# Swapping side chains in a minibinder against an acyl-CoA thioesterase

The target was an acyl-CoA thioesterase from Chloroflexota, or possibly one domain of it: MNPYRFNTPITVRYGDLDPQWHVNNARFLTFAEQARFAYLMELGLFDGKSFWDLPLIVGDIHCRYLVPIDPGVTVVISTGIVSIGNKSLVMGSMITSDDGKVVHAEIETVMVAYDYRTKKAVLVSDELRSTFETYEGKPFSKAER

The starting design was a minibinder of 63 residues: SRELTPEEEDLLFELIREDPDAVVDLIEERAEEEGEPLGSGVFTWTPEDLQELEELVRERRAQ

Predicted complex (target, then binder):
């Protein structure tokens, strides 16, 4: 059902709600950020201390808001890799109800392989690519054409 | 400029998955045009940006 194997449960709090008593749309992106860092930590790419050691930045993030999230529930953010290009990768996230029966949102995050010193995109290293391929159990081909 | 329509959002989702390098190329181009380094802000898609992305992806697909 869920295409992504890494799950991050999040309990919705009062501070997450908008005036209509639903989770504020901006909070969906915050939840995705929490799940993204948890995913990267699971893969050993981020230790929670310094982002200078993480060779990626967020270049773009898009959320399709499908079903509002009610107060007082736990949701699950499932996260994985959709594709890897030469200098980028797409991380996918799905926010669901705890039982997985309601899909609240679909999120795509374009991550850029990045040199913090030059502030420019760089090639995804073979080591970085291999880390994602190993965890996800499948190849992610470069754009060779 | 205006927000993307649901149909435009669907197209953007598909293009991002198909060719994320093209997305990065366009974001870098916009950053250069603004005189800003890559990563200095959140990119906001206009319909014109989407049209340009679609053309770029289609050209790269043909090559």
């Amino acid at each position: 059902m869920n295409p992504y194997r890494f799950n991050t449960p999040i309990t919705v709090r009062y501070g997450d709600l908008d005036p209509q008593w639903h989770v504020n749309n901006a909070r969906f992106l915050t939840f995705a950020e929490q799940a993204r860092f948890a995913y990267l930590m699971e893969l050993g790419l981020f230790d929670g201390k310094s982002f200078w050691d993480l060779p990626l930045i967020v270049g773009d993030i898009h959320c399709r808001y499908l079903v509002p999230i009610d107060p007082g529930v736990t949701v699950v953010i499932s996260t994985g890799i959709v594709s890897i290009g030469n200098k980028s990768l797409v991380m996918g996230s799905m926010i669901t109800s705890d039982d997985g029966k309601v899909v609240h949102a679909e999120i795509e995050t374009v991550m850029v392989a990045y040199d913090y010193r030059t502030k420019k995109a760089v090639l995804v290293s073979d080591e970085l690519r291999s880390t994602f391929e190993t965890y996800e159990g499948k190849p992610f081909s470069k754009a060779e054409r | 400029s205006r927000e993307l329509t649901p149909e435009e959002e669907d197209l953007l989702f598909e293009l991002i998955r198909e060719d994320p390098d093209a997305v990065v190329d366009l974001i870098e181009e916009r950053a250069e045009e603004e005189g800003e380094p890559l990563g200095s802000g959140v990119f906001t898609w206009t319909p014109e940006d989407l049209q340009e992305l679609e053309e770029l992806v289609r050209e790269r697909r043909a090559q």

The site lay mostly on the target's β-strands. Helix 1 of the binder crossed target residues His62, Arg64, Val90 and Glu108. Helix 2 met the target's Gly85 to Ser88 turn, along with Val110 and Val112. The binder's following loop reached target Asp60, His62 and Tyr114, then led into helix 3.

All structures and outcomes here were computed, and none was tested by experiment. Each mutant was made from the best design so far, called the baseline, and compared with it.

## Helix 1 and the start of helix 2

The swap p.Asp10Ala, in helix 1, came out about level with the baseline in the prediction. Asp10 had formed a salt bridge with target Arg64, whereas alanine only grazed that residue. Salt bridges near solvent often contribute little because water competes for both charges, which may have been the case here. Asp10 stayed.

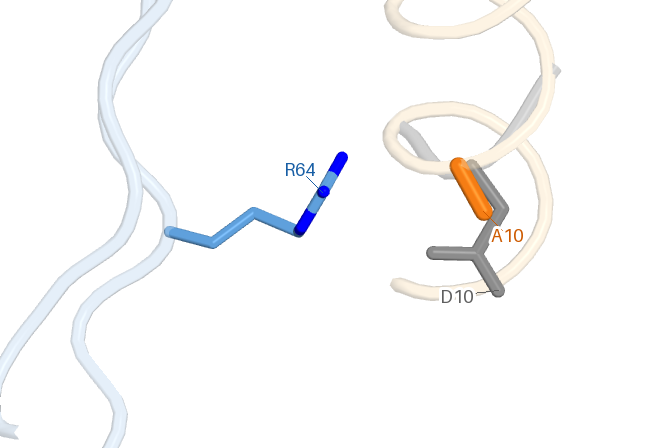
The swap p.Asp10Ala beside target Arg64, with the old side chain in gray, the new one in orange and the target in blue. The close-ups each come from a single predicted structure, whose polar contacts are dashed; the discussion ignores those that don't recur across predictions.

The mutant p.Asp10Thr/p.Asp21His was strongly disfavored by the calculation and was dropped. It could not be placed reliably on the target. In the baseline, Asp21 of helix 2 rested against target Gly85 and Asn86 and made hydrogen bonds to the backbone of Asn86, Lys87 and Ser88, as well as to the Ser88 side chain. A small carboxylate suits a turn lined with backbone amides, and a histidine ring is a poor substitute. This made position 21 the likelier cause, although the two swaps were not separated.

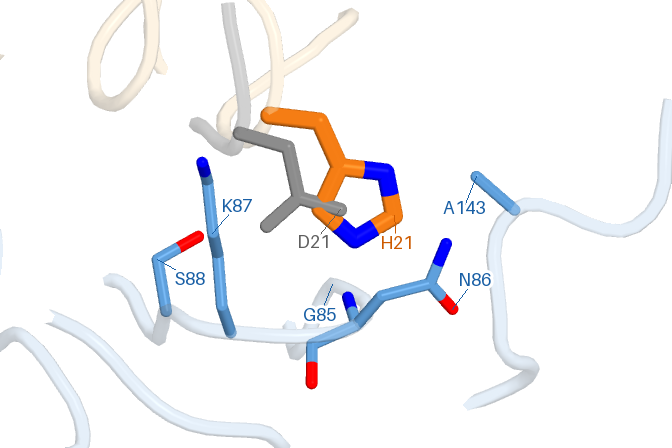
The swap p.Asp21His, laid onto the earlier pose, with target Gly85, Asn86, Lys87 and Ser88.

In helix 1, p.Ile16Thr was expected to enhance affinity. Isoleucine had lain against target His62 and Val90. Threonine kept the His62 contact and added a hydrogen bond to it, while binder Val23 lost contact with target Val110. A smaller, partly polar side chain may have been a better neighbor for the histidine. Thr16 entered the baseline.

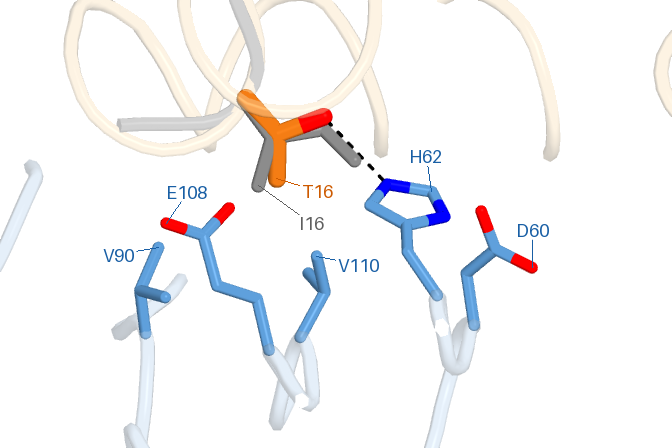
The swap p.Ile16Thr among target Asp60, His62, Val90, Glu108 and Val110.

## The flanks of the site

The loop swap p.Leu38Val made no clear difference to the prediction. In this baseline, Leu38 leaned on target Ile57, which the shorter valine scarcely reached. Meanwhile, binder Val23 regained target Val110. Either the changes offset each other or neither mattered much, and Leu38 was retained.

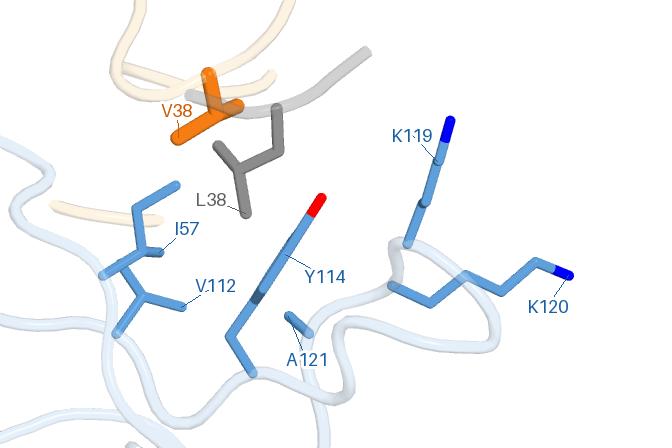
The swap p.Leu38Val near target Ile57, Val112, Tyr114 and Ala121.

On the other flank, p.Glu9Met came out ahead in the prediction and was carried forward. Glu9, in helix 1, had no persistent partner, and methionine only brushed target Cys63 and Arg64. Binder Val23 recovered its contact with target Val110, while binder Trp45 stopped packing against target His62. A flexible, nonpolar side chain may have suited this edge, but such light contacts did not fully explain the gain.

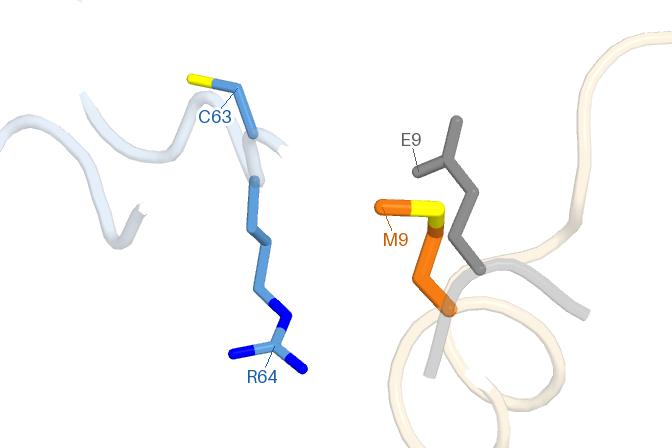
The swap p.Glu9Met next to target Cys63 and Arg64.

## The helices and the target's sheet

The pair p.Met9Phe/p.Asp21Tyr was expected to hurt severely, and the baseline stood. No dependable binding arrangement emerged, so neither new ring could be assigned contacts. Met9 had made only glancing contact, whereas Asp21 had held several hydrogen bonds with the target's Asn86 to Ser88 segment. A bulky tyrosine probably could not reproduce them, though phenylalanine may have shared the blame.

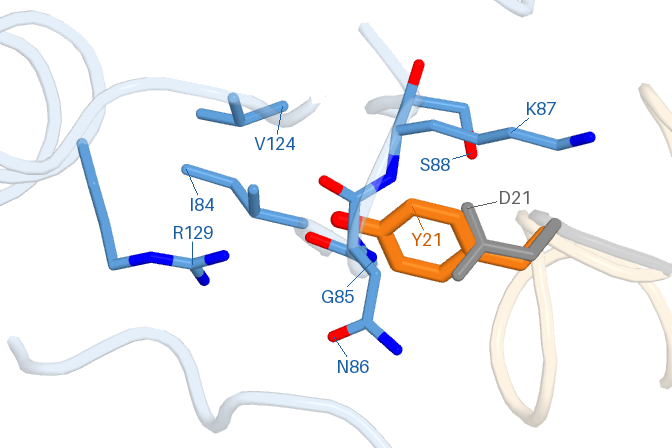
The swap p.Asp21Tyr, laid onto the earlier pose, with target residues including Ile84 through Ser88.

With p.Ile27Val, in helix 2, predicted affinity was essentially unchanged. Both side chains sat against target Asp60, although binder Val23 again lost target Val110. Valine preserved the branched, nonpolar shape, and the missing carbon apparently counted for little. Ile27 remained.

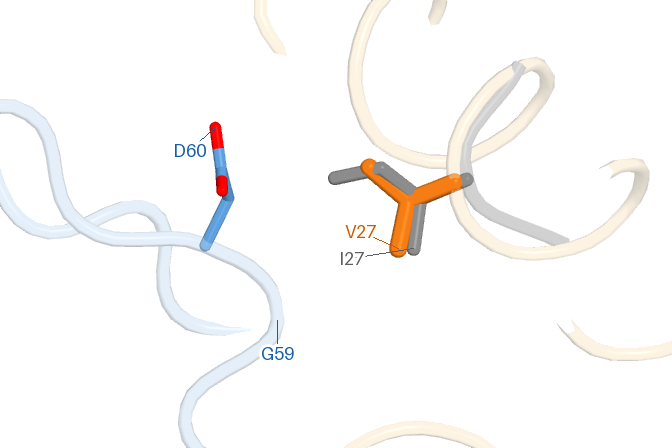
The swap p.Ile27Val beside target Gly59 and Asp60.

The calculation neither favored nor disfavored p.Phe13Met. From helix 1, Phe13 had covered target His62, Cys63 and Arg64 on one strand and Glu106, Ile107 and Glu108 on another. Methionine gave up Cys63 and Ile107 but kept the rest. Binder Met9 also settled against target Arg64, and binder Val23 lost target Val110. A sizable nonpolar side chain seemed sufficient even without a ring, but the baseline kept Phe13.

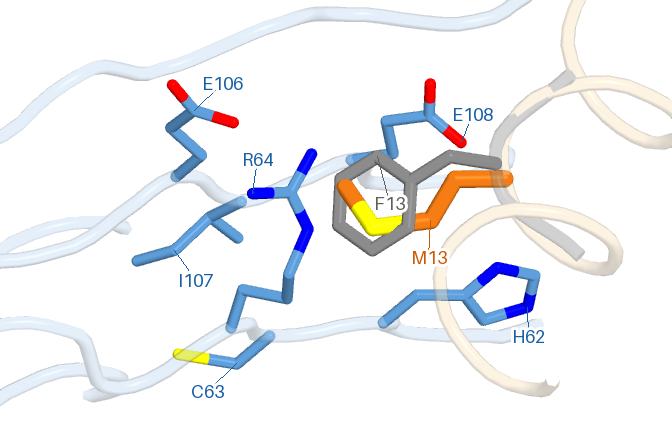
The swap p.Phe13Met with target His62 through Arg64 and Glu106 through Glu108.

## The outer surface and the loop near target Asp60

Reversing a charge in helix 3 with p.Glu55Arg left the prediction about where it was. Neither side chain made steady contact with the target, which probably explained the indifference. The swap was not kept.

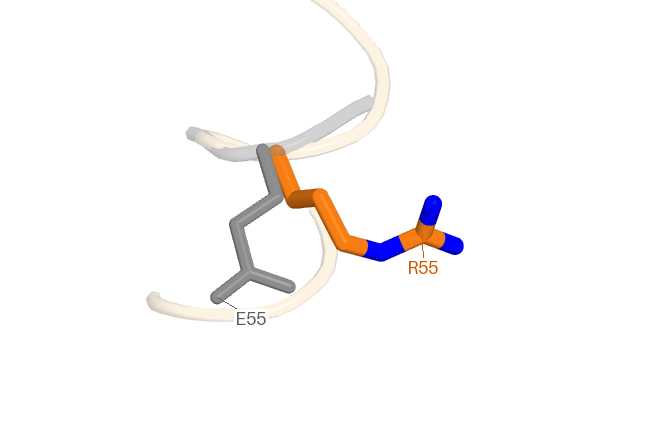
The swap p.Glu55Arg, with no target residue near enough to draw.

The mutant p.Leu12Phe/p.Trp45Phe came out even with the baseline in the prediction and was set aside. In helix 1, Phe12 lay against target His62 as leucine had. In the loop, Phe45 still touched target Asp60 but lacked tryptophan's hydrogen bonds to Asp60 and His62. Binder Ile27 moved from target Asp60 to Gly59, and binder Leu38 gained a backbone hydrogen bond to target Tyr114 and contact with Ala121. The tryptophan's hydrogen bonds thus appeared dispensable, or at least replaceable.

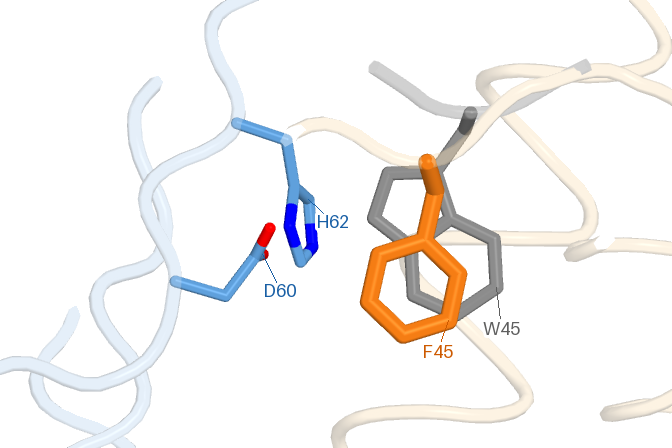
The swap p.Trp45Phe beside target Asp60 and His62.

Early in helix 1, p.Glu7Ala was expected neither to help nor to hurt. Glutamate had no lasting target contact and alanine gained none, so the charge seemed unimportant to the interface. Glu7 stayed.

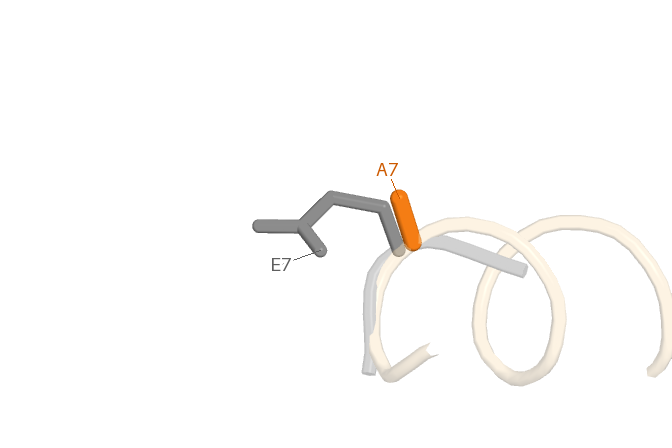
The swap p.Glu7Ala, with no target residue within drawing distance.

The mutant p.Trp45Leu/p.Leu50Val was favored by the calculation, and both swaps joined the baseline. Leu45 stayed against target Asp60 without the hydrogen bonds to Asp60 and His62. Position 50, in helix 3, had no regular target contact before or after. Binder Ile27 gained target Gly59, while binder Leu38 gained target Ala121 and a backbone hydrogen bond to Tyr114. In exchange, binder Phe13 lost target Cys63, and binder Pro20 lost a backbone hydrogen bond to target Ser88. A smaller residue at 45 may have let the loop settle better, but this mutant alone could not divide the credit.

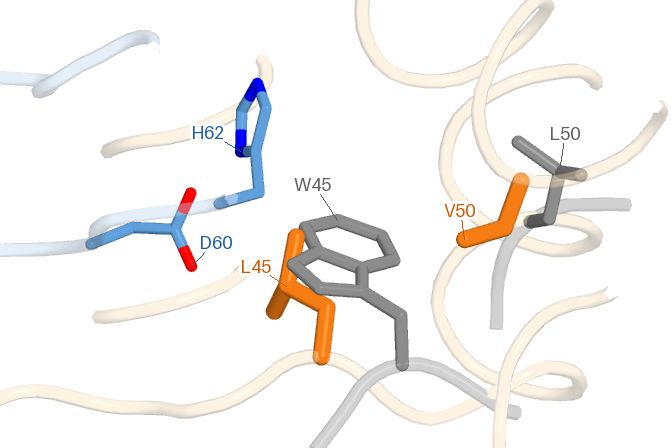
The swaps p.Trp45Leu/p.Leu50Val, with target Asp60 and His62.

## Polar contacts along the turn and strands

The combination p.Phe13Tyr/p.Asp21Arg came out far behind in the prediction and was discarded. Its position on the target was too uncertain to interpret. Tyrosine added a hydroxyl to a ring that had spanned two target strands. Arginine put a long, positive side chain where aspartate had bonded to the turn, next to target Lys87. That reversal was the more plausible culprit, although neither swap was tried alone.

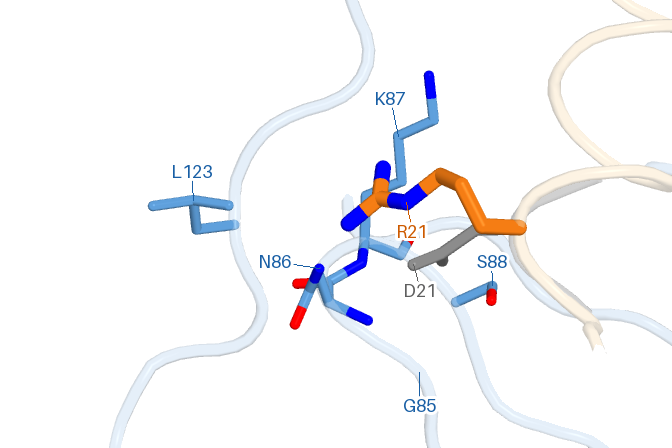
The swap p.Asp21Arg, laid onto the earlier pose, with target Gly85 through Ser88 and Leu123.

Restoring tryptophan with p.Leu45Trp was expected to reduce affinity, so Leu45 stayed. Hydrogen bonds returned between binder Trp45 and target Asp60, binder Thr16 and target His62, and the binder's Pro20 backbone and target Ser88. However, Thr16 lost target Val90, binder Ile27 lost target Gly59, and binder Leu38 lost its backbone bond to target Tyr114.

Because Val50 remained, this mutant isolated a preference for leucine over tryptophan at 45. The large indole may have disturbed the neighboring fit. Yet the Phe45 mutant had made the same Ile27 and Leu38 contacts without an advantage, so those contacts were at most part of the explanation.

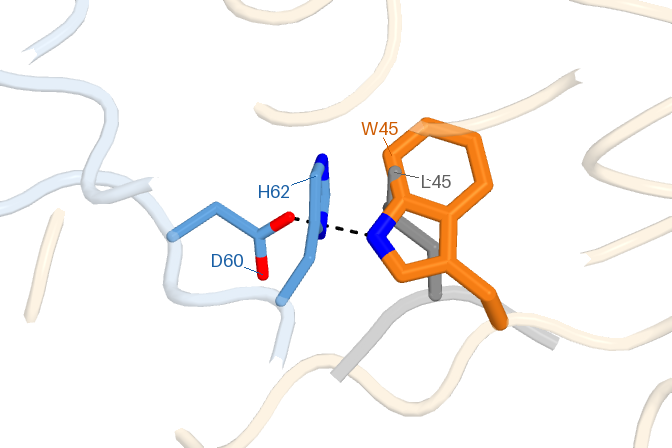
The swap p.Leu45Trp beside target Asp60 and His62.

Back in helix 1, p.Asp10Ser was neutral in the calculation and was not adopted. A hydrogen bond to target Arg64 replaced the salt bridge. Together with the alanine mutant, this suggested that position 10 did not need a negative charge.

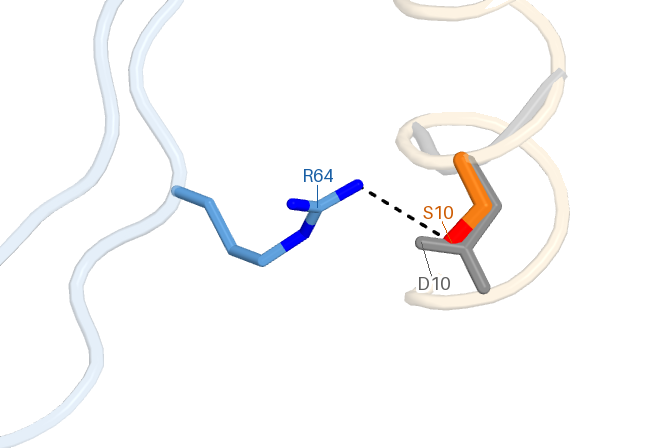
The swap p.Asp10Ser next to target Arg64.

The mutant p.Asp21Tyr/p.Leu45Tyr was expected to reduce affinity sharply, and neither swap was kept. The binder shifted on the target. Tyr21 left the contacts aspartate had made, touching target Ser83, Ile84, Phe140 and Arg145 and hydrogen-bonding to the Phe140 backbone. Tyr45 met target His62 and Val110 and made a backbone hydrogen bond to Asp60, where leucine had simply packed.

Helix 1 changed partners too: Thr16 traded target His62 and Val90 for Glu108, Arg17 lost target Val82, and Phe13 gained target Cys63. The new contacts evidently did not make up for the old. Loss of Asp21 was again the likely cause, though Tyr45 could have contributed.

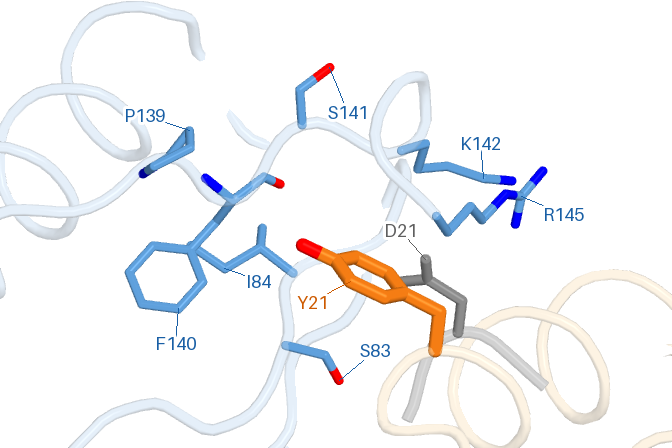
The swap p.Asp21Tyr, with the old binder laid onto the new pose, near target Ser83, Ile84, Phe140 and Arg145.

## The backbone of the binder's loop

The swap p.Gly39Met was disfavored by the calculation, and Gly39 was retained. Glycine had lightly touched target Ile57 and Tyr114, and methionine only skimmed Ile57 and Val58. Binder Pro20 regained its backbone bond to target Ser88, but the loop lost contacts: Leu38 with target Ala121, Val42 with target Val58, and the main-chain hydrogen bond between Phe43 and target Gly59. Glycine can adopt backbone angles that other residues resist, and the loop may have needed that freedom to lie along the strand.

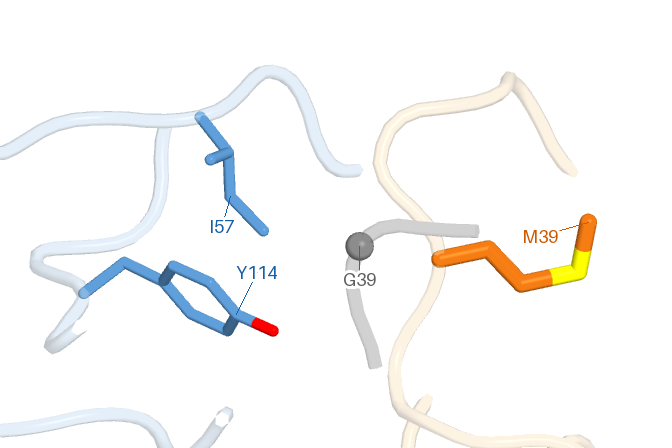
The swap p.Gly39Met near target Ile57 and Tyr114.

## The interface as a whole

The best design carried p.Glu9Met/p.Ile16Thr/p.Trp45Leu/p.Leu50Val. It came out far ahead of the start in the prediction, with a confidently modelled interface.

Its sequence was: SRELTPEEMDLLFELTREDPDAVVDLIEERAEEEGEPLGSGVFTLTPEDVQELEELVRERRAQ

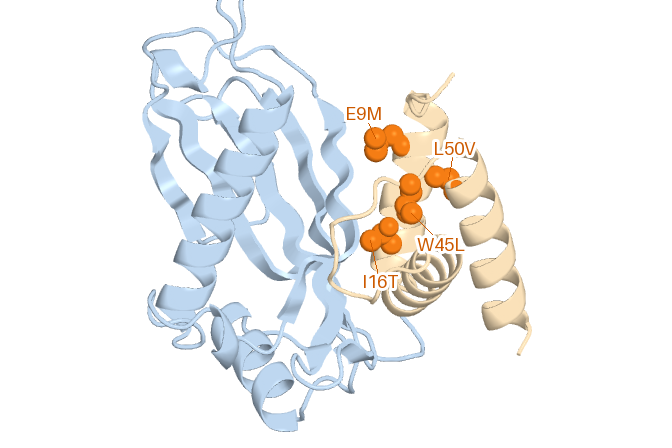
The final complex, with the target in pale blue, the binder in pale orange and the side chains that differ from the start as orange spheres.

Above all, the predictions favored keeping aspartate at binder position 21, facing the target's Gly85 to Ser88 turn. Every mutant with histidine, tyrosine or arginine there fell far behind, although each carried a second swap. Binder Asp25 and Glu28 paired with target Lys87, and binder Arg17 with target Glu108, but these salt bridges were never varied.

Across the strands, the predictions favored a sizable nonpolar side chain at binder position 13, either phenylalanine or methionine. They preferred threonine to isoleucine at 16, where it finally rested on target His62 and Val90 without its earlier hydrogen bond, and methionine to glutamate at 9. In the loop, they favored glycine at 39 and leucine at 45, with the Phe43 backbone bonded to target Gly59.

Binder position 10 tolerated alanine or serine, positions 27 and 38 tolerated valine, and charge changes at 7 and 55 brought no predicted benefit. The choices to avoid were bulky or positive residues at 21, methionine at 39 and tryptophan at 45, even though that tryptophan came with extra hydrogen bonds.